# Design review: a nanobody against an Asticcacaulis HdeA/HdeB family protein

The starting design is a 118-residue nanobody that lies across a mostly helical surface of its target, an HdeA/HdeB family protein from Asticcacaulis. All structures and binding effects here are computed estimates, presumably reasonable but never measured.

Target sequence: MFGRLVMGMMLVAGAAQAQTAVPPAPVPQSSKQELEEFAKGCAAVYLMAADTAKGDDLSQAMVRGASTVDYYRQSTGLTAEQVNQAITDMRDRLTERLARNPQPSLKELRANCDAAFSRAGG

Starting nanobody: EVQLVESGGGLVQPGGSLRLSCAASDYTFSGYIMGWYRQAPGKGREFVAAIIPDGSTHYADSVKGRFTISRDNSKNTVYLQMNSLRAEDTAVYYCAALRRGPTVKFYWGQGTQVTVSS

The predicted pose of the binder on its target:
Amino acid sequence: MFGRLVMGMMLVAGAAQAQTAVPPAPVPQSSKQELEEFAKGCAAVYLMAADTAKGDDLSQAMVRGASTVDYYRQSTGLTAEQVNQAITDMRDRLTERLARNPQPSLKELRANCDAAFSRAGG
Amino acid sequence: EVQLVESGGGLVQPGGSLRLSCAASDYTFSGYIMGWYRQAPGKGREFVAAIIPDGSTHYADSVKGRFTISRDNSKNTVYLQMNSLRAEDTAVYYCAALRRGPTVKFYWGQGTQVTVSS
């Protein structure tokens, strides 16, 4: 589900990419590698969002995070150790980026990720 | 390295039931979200159900009311009770586990085949 709809993702302006560890949302006809980088970024975003989320929002963040990591590992074919390192590294880079420059915020980064899931539902 | 092992798949008639199990070899469930995913031939992977550390459960719309996820922490096992099975439920079902923390930990099993056919 997630993988098919990530390939149809909306266009997003790339100006924030130079200032963040998270790649921009994929454009139409994105390469497999670009979709994998977006998924790695979104997995980190969801896991970070879950750190402060409550109730249904916590549940959504955790479920979407897990589904995104599942897409990433399946698409890349990486081992569990490689997947875990890649997601941990991305989360740590994003944490450092937000500490230096809080814009775009975690909420804004998550909105791009949520758009992928909304198109799947929609 | 943690291994997840699914069992309980098989051939069943429409309207039938199956119970899948996913057992973990050497870790605690503390802090893990456990989930089931499925992939039918020629299709993408689909989220089925999840149970998060606080015990709350979540389901894909296509399975709500028919499937129930549960866990037994004393056995490091998660279950998927599948009732009122339909042909469109035919897929390889696999479990996955994700834990937040200083190091992200994500593990998955190899899957078990469920076939719903007359």

Numbering is sequential along each chain. The binder's CDR3 reaches from target Leu47 and Asp51 to the helix bearing Asn84, Thr88 and Arg91. CDR1 and CDR2 cover target Ser59, Met62 and Val63, while framework Tyr37 hydrogen-bonds to target Ser67. Each step alters the best design so far, and replacements carry forward only where stated.

## CDR3 and the CDR2 edge

Step 1 makes V104P and K105R. Binder Val104 rests on target Leu47 and Ile87, with a backbone hydrogen bond to Thr88; binder Lys105 grazes target Asn84. The variant is predicted to bind far worse. The arginine pairs with target Glu81, but the proline loses Ile87 and Thr88, perhaps because it constrains the backbone and lacks an amide hydrogen.

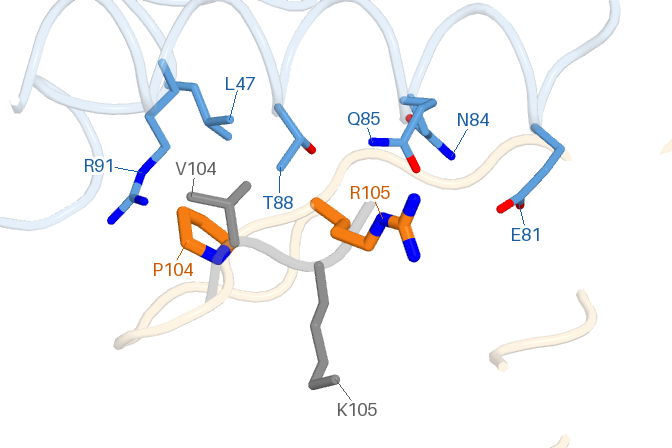
V104P and K105R overlaid near target Leu47, Glu81 and Thr88, with old side chains gray, new ones orange and target residues blue. These views use one predicted model apiece and draw its polar contacts as dashes; the text follows the consensus of the predictions, so the two can differ.

Step 2 pairs L98N with P102H. The leucine touches target Leu47 and Ala66, and the proline's backbone bonds to target Arg91. The predicted effect is to reduce binding sharply. No reliable pose emerges, so contacts cannot explain the loss.

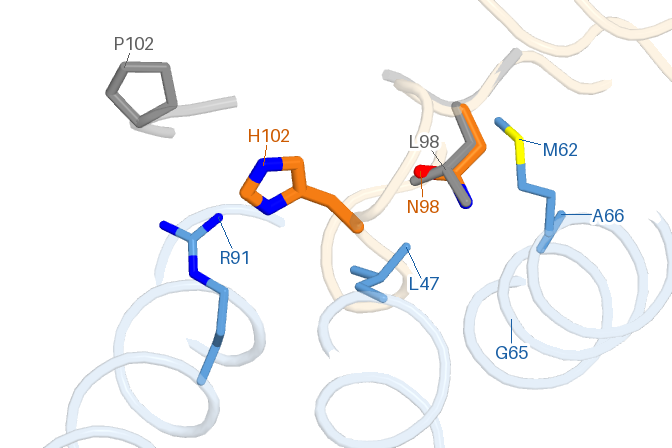
L98N and P102H on the earlier pose, near target Leu47, Ala66 and Arg91.

Step 3 tries H58Y and T103G. The histidine bonds to target Ser59 and touches Val63; the threonine skims target Thr88 and Arg91. Relative to the best design so far, modelled binding deteriorates greatly. The tyrosine meets target Gly55, Leu58 and Ser59 without the hydrogen bond. The pose also shifts, separating binder Tyr37 from target Ser67, which may add to the cost.

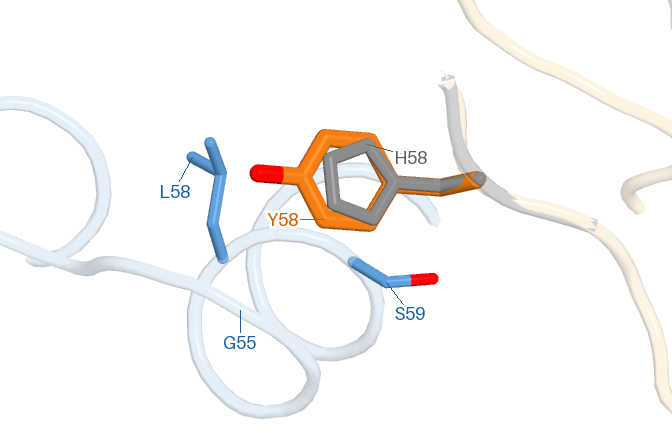
H58Y overlaid near target Gly55, Leu58 and Ser59.

Step 4 makes S56G and R100F. The serine grazes target Ser59, while the arginine touches target Leu47, bonds to the Ala50 backbone and forms a salt bridge with Asp51. Prediction places the variant far below the best design so far. The phenylalanine lies against target Leu47 and Met62 but can make neither polar link, a plausible cause.

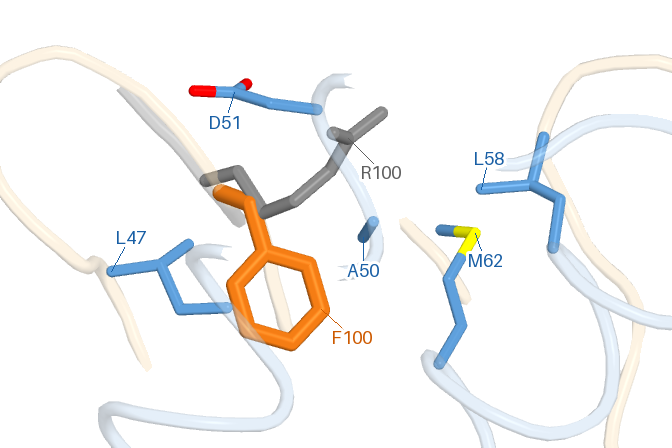
R100F near target Leu47, Ala50, Asp51 and Met62.

Step 5 combines S56N, again beside target Ser59, with G101S, where the glycine backbone bonds to target Arg91. This variant is expected to bind worse. The asparagine finds no steady partner, the new serine loses the bond, and binder Tyr37 leaves target Ser67. The loop may need glycine's flexibility.

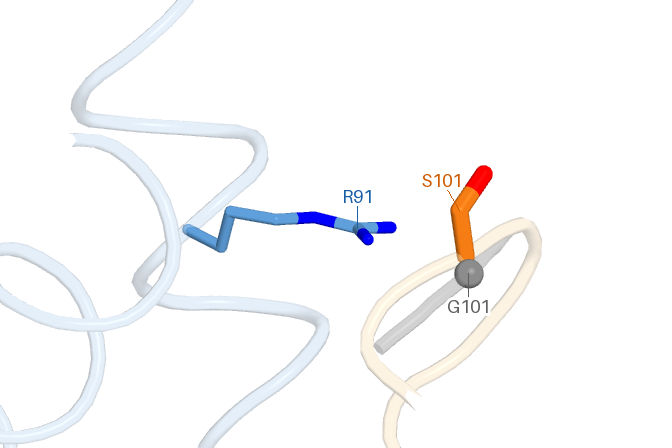
G101S beside target Arg91.

Step 6 introduces L98M, P102L, T103L and V104H, replacing residues that together meet target Leu47, Ala66, Ile87, Thr88 and Arg91. The computed effect is a large drop in binding. The binder has no dependable placement, and no single replacement can be blamed.

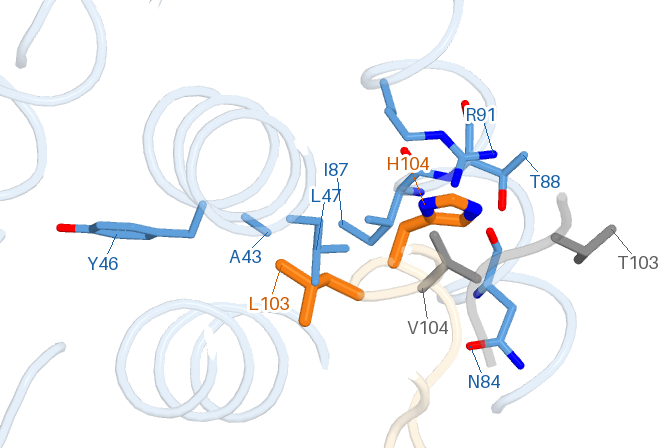
V104H and T103L on the earlier pose, near target Leu47, Ile87 and Thr88.

Step 7 makes R100I, T103I, K105I and Y107F. Only the arginine, at target Leu47, Ala50 and Asp51, has substantial contacts beforehand. Predicted binding deteriorates steeply. Binder Ile100 touches target Leu47 and Met62, as phenylalanine does there, again suggesting that hydrophobic contact cannot replace arginine's polar reach.

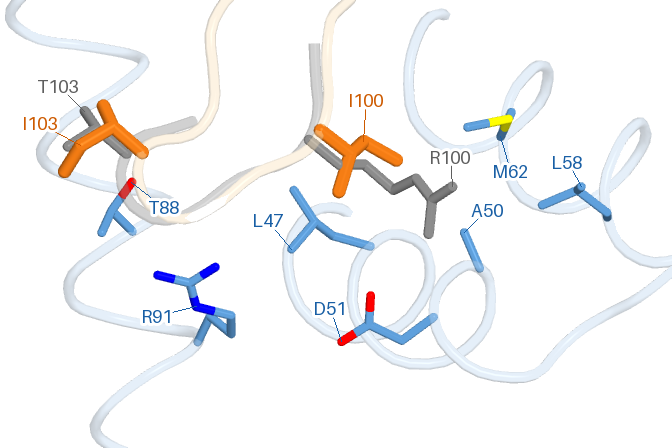
R100I and T103I near target Leu47, Asp51 and Thr88.

## The surface around target Met62 and Ala66

Step 8 tries I33Y, A50V, L98Y and T103L. The isoleucine covers target Met62 and Val63, the leucine covers target Leu47 and Ala66, and the other two make only glancing contact. The variant is computed to rank below the best design so far. Binder Tyr98 gains hydrogen bonds to target Asp51 and the Leu47 backbone, but the pose moves and binder Tyr37 loses target Ser67. The two new rings may be too bulky for the original seating.

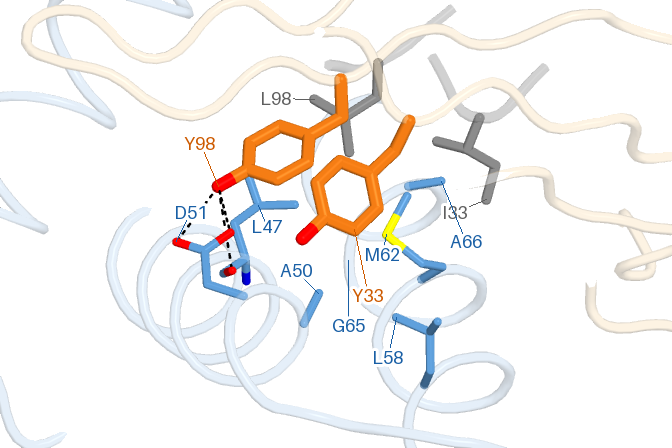
L98Y and I33Y near target Leu47, Asp51 and Met62.

Step 9 brings L98V, P102D, V104A and Y107I. The leucine and valine share target Leu47, the proline bonds to target Arg91, and the tyrosine brushes target Ala80 and Asn84. The result is predicted to bind much worse. Shorter side chains may leave target Leu47 poorly covered, but the pose is too uncertain to tell.

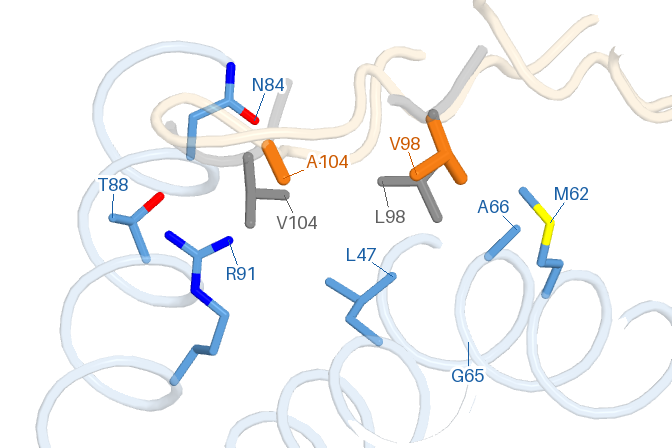
V104A and L98V on the earlier pose, near target Leu47, Ala66 and Thr88.

Step 10 applies I33Y and L98E to the residues covering target Met62, Val63, Leu47 and Ala66. Their modelled effect is to reduce binding. The tyrosine keeps only target Met62 and the glutamate only Leu47, while a shift pulls binder Tyr37 off target Ser67. A charge probably suits this nonpolar patch poorly, though the ring may contribute.

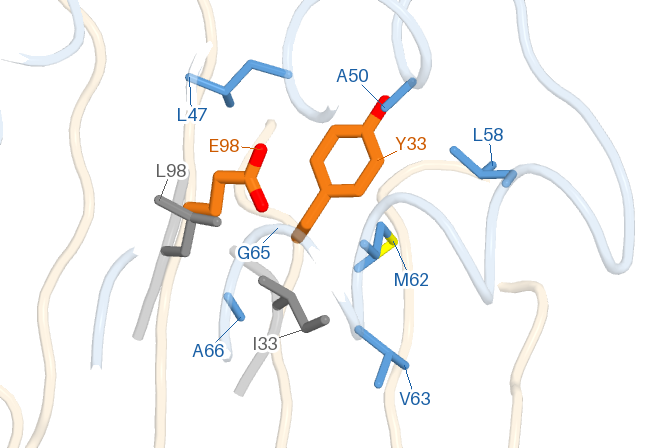
L98E and I33Y near target Leu47, Met62 and Ala66.

Step 11 makes I33V, I52Q, P102Y and F106M. Both isoleucines touch target Met62, and the proline bonds to target Arg91. The phenylalanine lies on target Val69, Asp70 and Arg73, its backbone bonded to Asn84. Expected binding deteriorates severely. Without a trustworthy pose, the cause stays open.

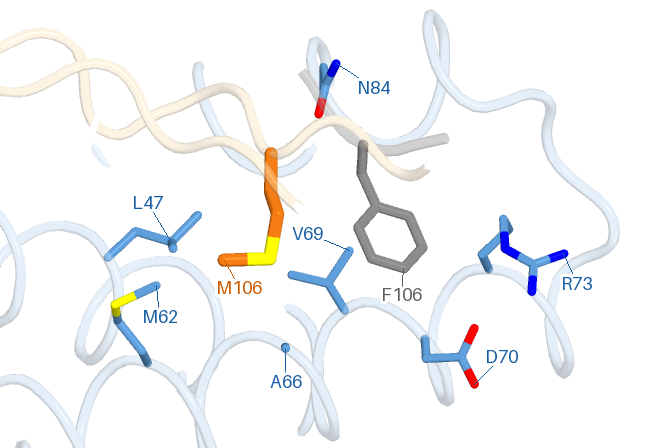
F106M near target Val69, Asp70 and Arg73.

Step 12 combines I52T, R100L, P102D and F106H, at positions whose target partners include Met62, Asp51, Arg91 and Val69, respectively. Prediction puts it far beneath the best design so far. Again, no settled pose is available to explain why.

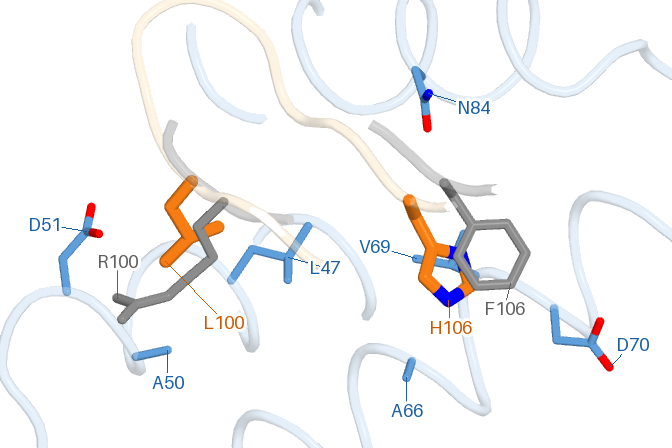
F106H and R100L near target Leu47, Asp51 and Asp70.

Step 13 pairs I33M with S56L. The isoleucine sits on target Met62 and Val63, and the serine hardly reaches target Ser59. The variant is predicted to bind better, and both replacements carry forward. The methionine adds target Ala66 and the leucine meets target Gly55, although binder His58 loses target Ser59 and binder Arg100 moves from target Leu47 to Leu58 and Met62. Added nonpolar contact probably helps, but neither replacement is tested alone.

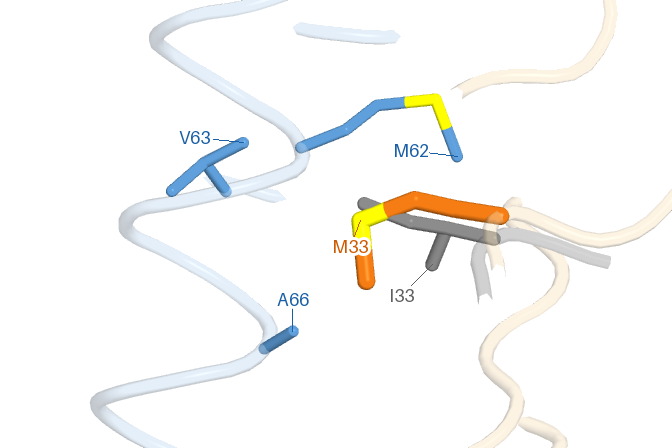
I33M near target Met62, Val63 and Ala66.

## The loops across target Leu47, Asp70 and their neighbours

Step 14 makes R100T and F106H. The arginine now touches target Ala50, Leu58 and Met62, and the phenylalanine covers target Ala66, Val69 and Asp70. The computed effect is to weaken binding greatly. The threonine reaches only target Leu47 and the histidine loses Ala66, so reduced coverage is a likely cause.

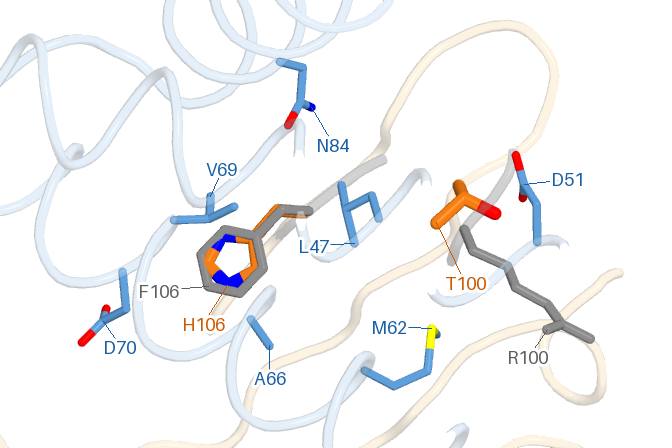
F106H and R100T near target Leu47, Ala66 and Asp70.

Step 15 joins the same F106H with V104T, replacing the valine on target Leu47 and Ile87. Modelled binding deteriorates sharply. Both backbone hydrogen bonds and most packing survive, so contacts explain little. More polar side chains may be costly to bury here.

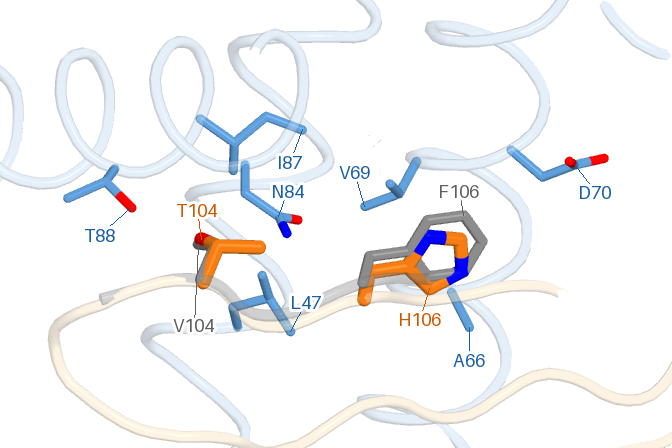
F106H and V104T near target Leu47, Val69 and Ile87.

Step 16 tries M33F and L98Y, whose original residues both touch target Ala66. The calculation places it far below the best design so far. Both rings meet target Met62, neither keeps Ala66, and binder Tyr37 loses contacts with target Ser67. As in step 8, aromatic bulk seems to disturb the fit.

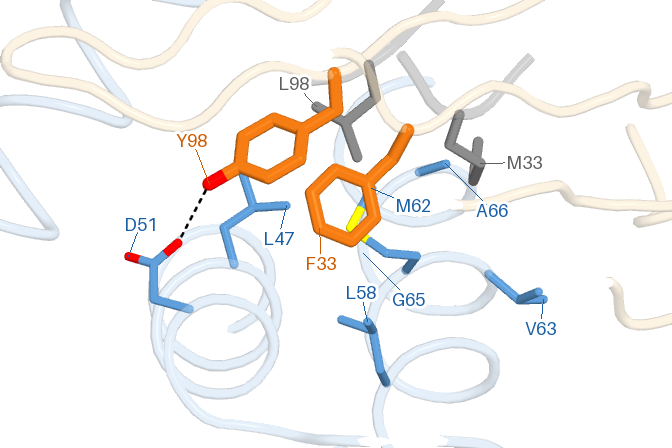
L98Y and M33F near target Leu47, Met62 and Ala66.

Step 17 combines R100T and P102G. The arginine bonds to the backbone of target Ala50, while the proline now only skims target Thr88, Arg91 and Asp92. The variant is expected to bind far worse. Both new residues make backbone bonds to target Arg91, but binder Gly101 loses its own. Threonine's short reach or a looser loop could be responsible.

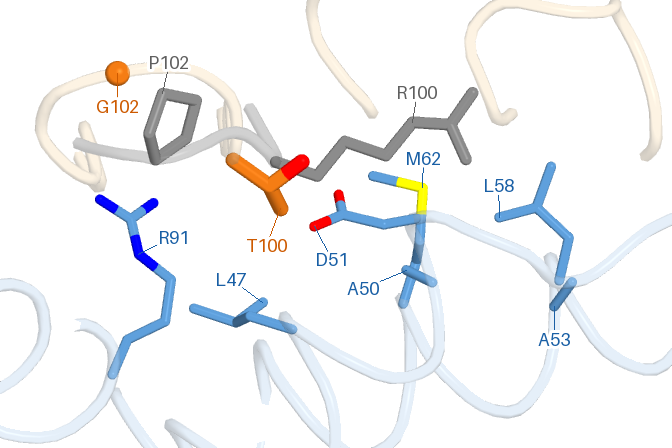
R100T and P102G near target Leu47, Ala50 and Arg91.

Step 18 makes L56I, H58R, V104I and F106Y. The leucine touches target Gly55, the histidine Val63, the valine Leu47 and Ile87, and the phenylalanine Ala66, Val69 and Asp70. The predicted effect is to improve binding, and all four carry forward. Binder Arg58 forms a salt bridge with target Asp56 and a hydrogen bond to Ser59, which binder Ile56 also touches. Binder Ile104 extends to target Arg91, and binder Tyr106 keeps the ring's packing while bonding to target Asp70. Binder Arg100 also pairs with target Asp51 again. The gain plausibly comes from adding polar links while preserving nonpolar cover, though the credit cannot be divided.

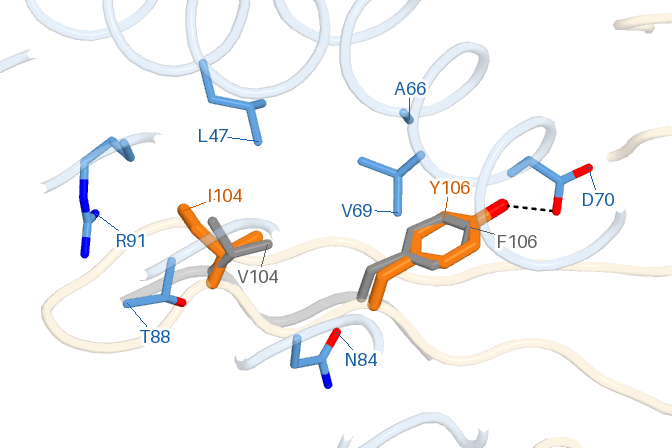
F106Y and V104I near target Leu47, Asp70 and Arg91.

Step 19 tries L98V and I104T. The leucine touches target Leu47 and Ala66; the isoleucine meets target Leu47, Ile87, Thr88 and Arg91. Prediction ranks the variant far below the best design so far. The valine touches only target Met62, the threonine only Leu47, and binder Arg100 loses its salt bridge. The smaller side chains probably underfill this surface.

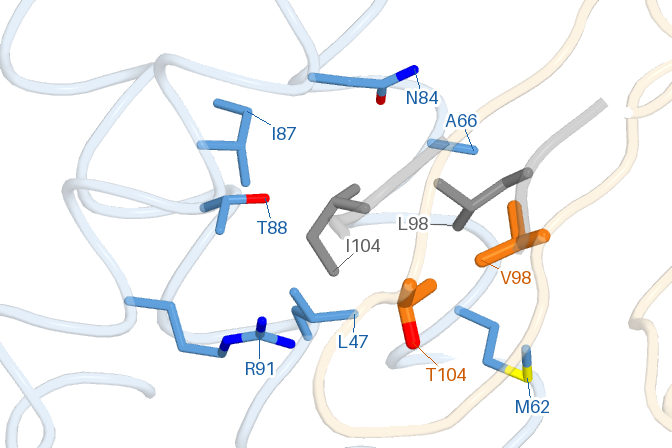
I104T and L98V near target Leu47, Met62 and Ile87.

## The whole interface

The best design overall comes from step 18. It carries I33M, S56I, H58R, V104I and F106Y relative to the start, and is predicted to bind far better, with a confidently modelled interface.

Final nanobody: EVQLVESGGGLVQPGGSLRLSCAASDYTFSGYMMGWYRQAPGKGREFVAAIIPDGITRYADSVKGRFTISRDNSKNTVYLQMNSLRAEDTAVYYCAALRRGPTIKYYWGQGTQVTVSS

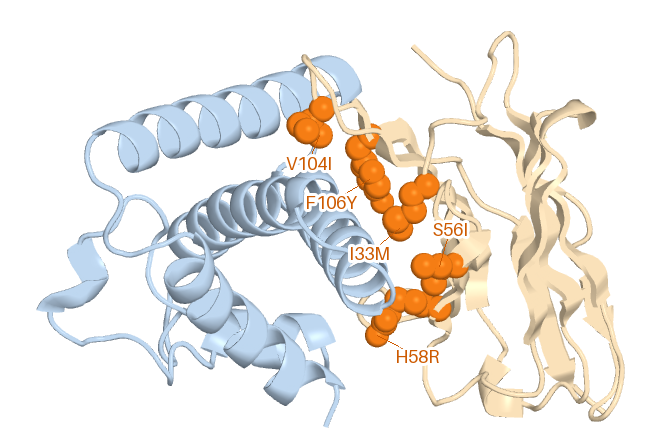
The final complex, with the target pale blue, the binder pale orange and side chains changed from the start as orange spheres.

The predictions favor a nonpolar, nonaromatic centre, with binder Met33, Leu98 and Ile104 covering target Leu47, Met62, Val63, Ala66 and Ile87. Around it, they favor side chains that both pack and reach an aspartate: binder Arg58 for target Asp56, binder Arg100 for target Asp51, and binder Tyr106 for target Asp70. They also favor an aliphatic residue at binder position 56, an intact Gly101 and Pro102 in CDR3 beside target Arg91, and framework Tyr37 seated on target Ser67.

On the binder, the predictions argue against rings at 33 and 98, short or polar residues at 98 and 104, histidine at 106, and giving up Arg100. Every step changes several residues, so these preferences are inferred from combinations.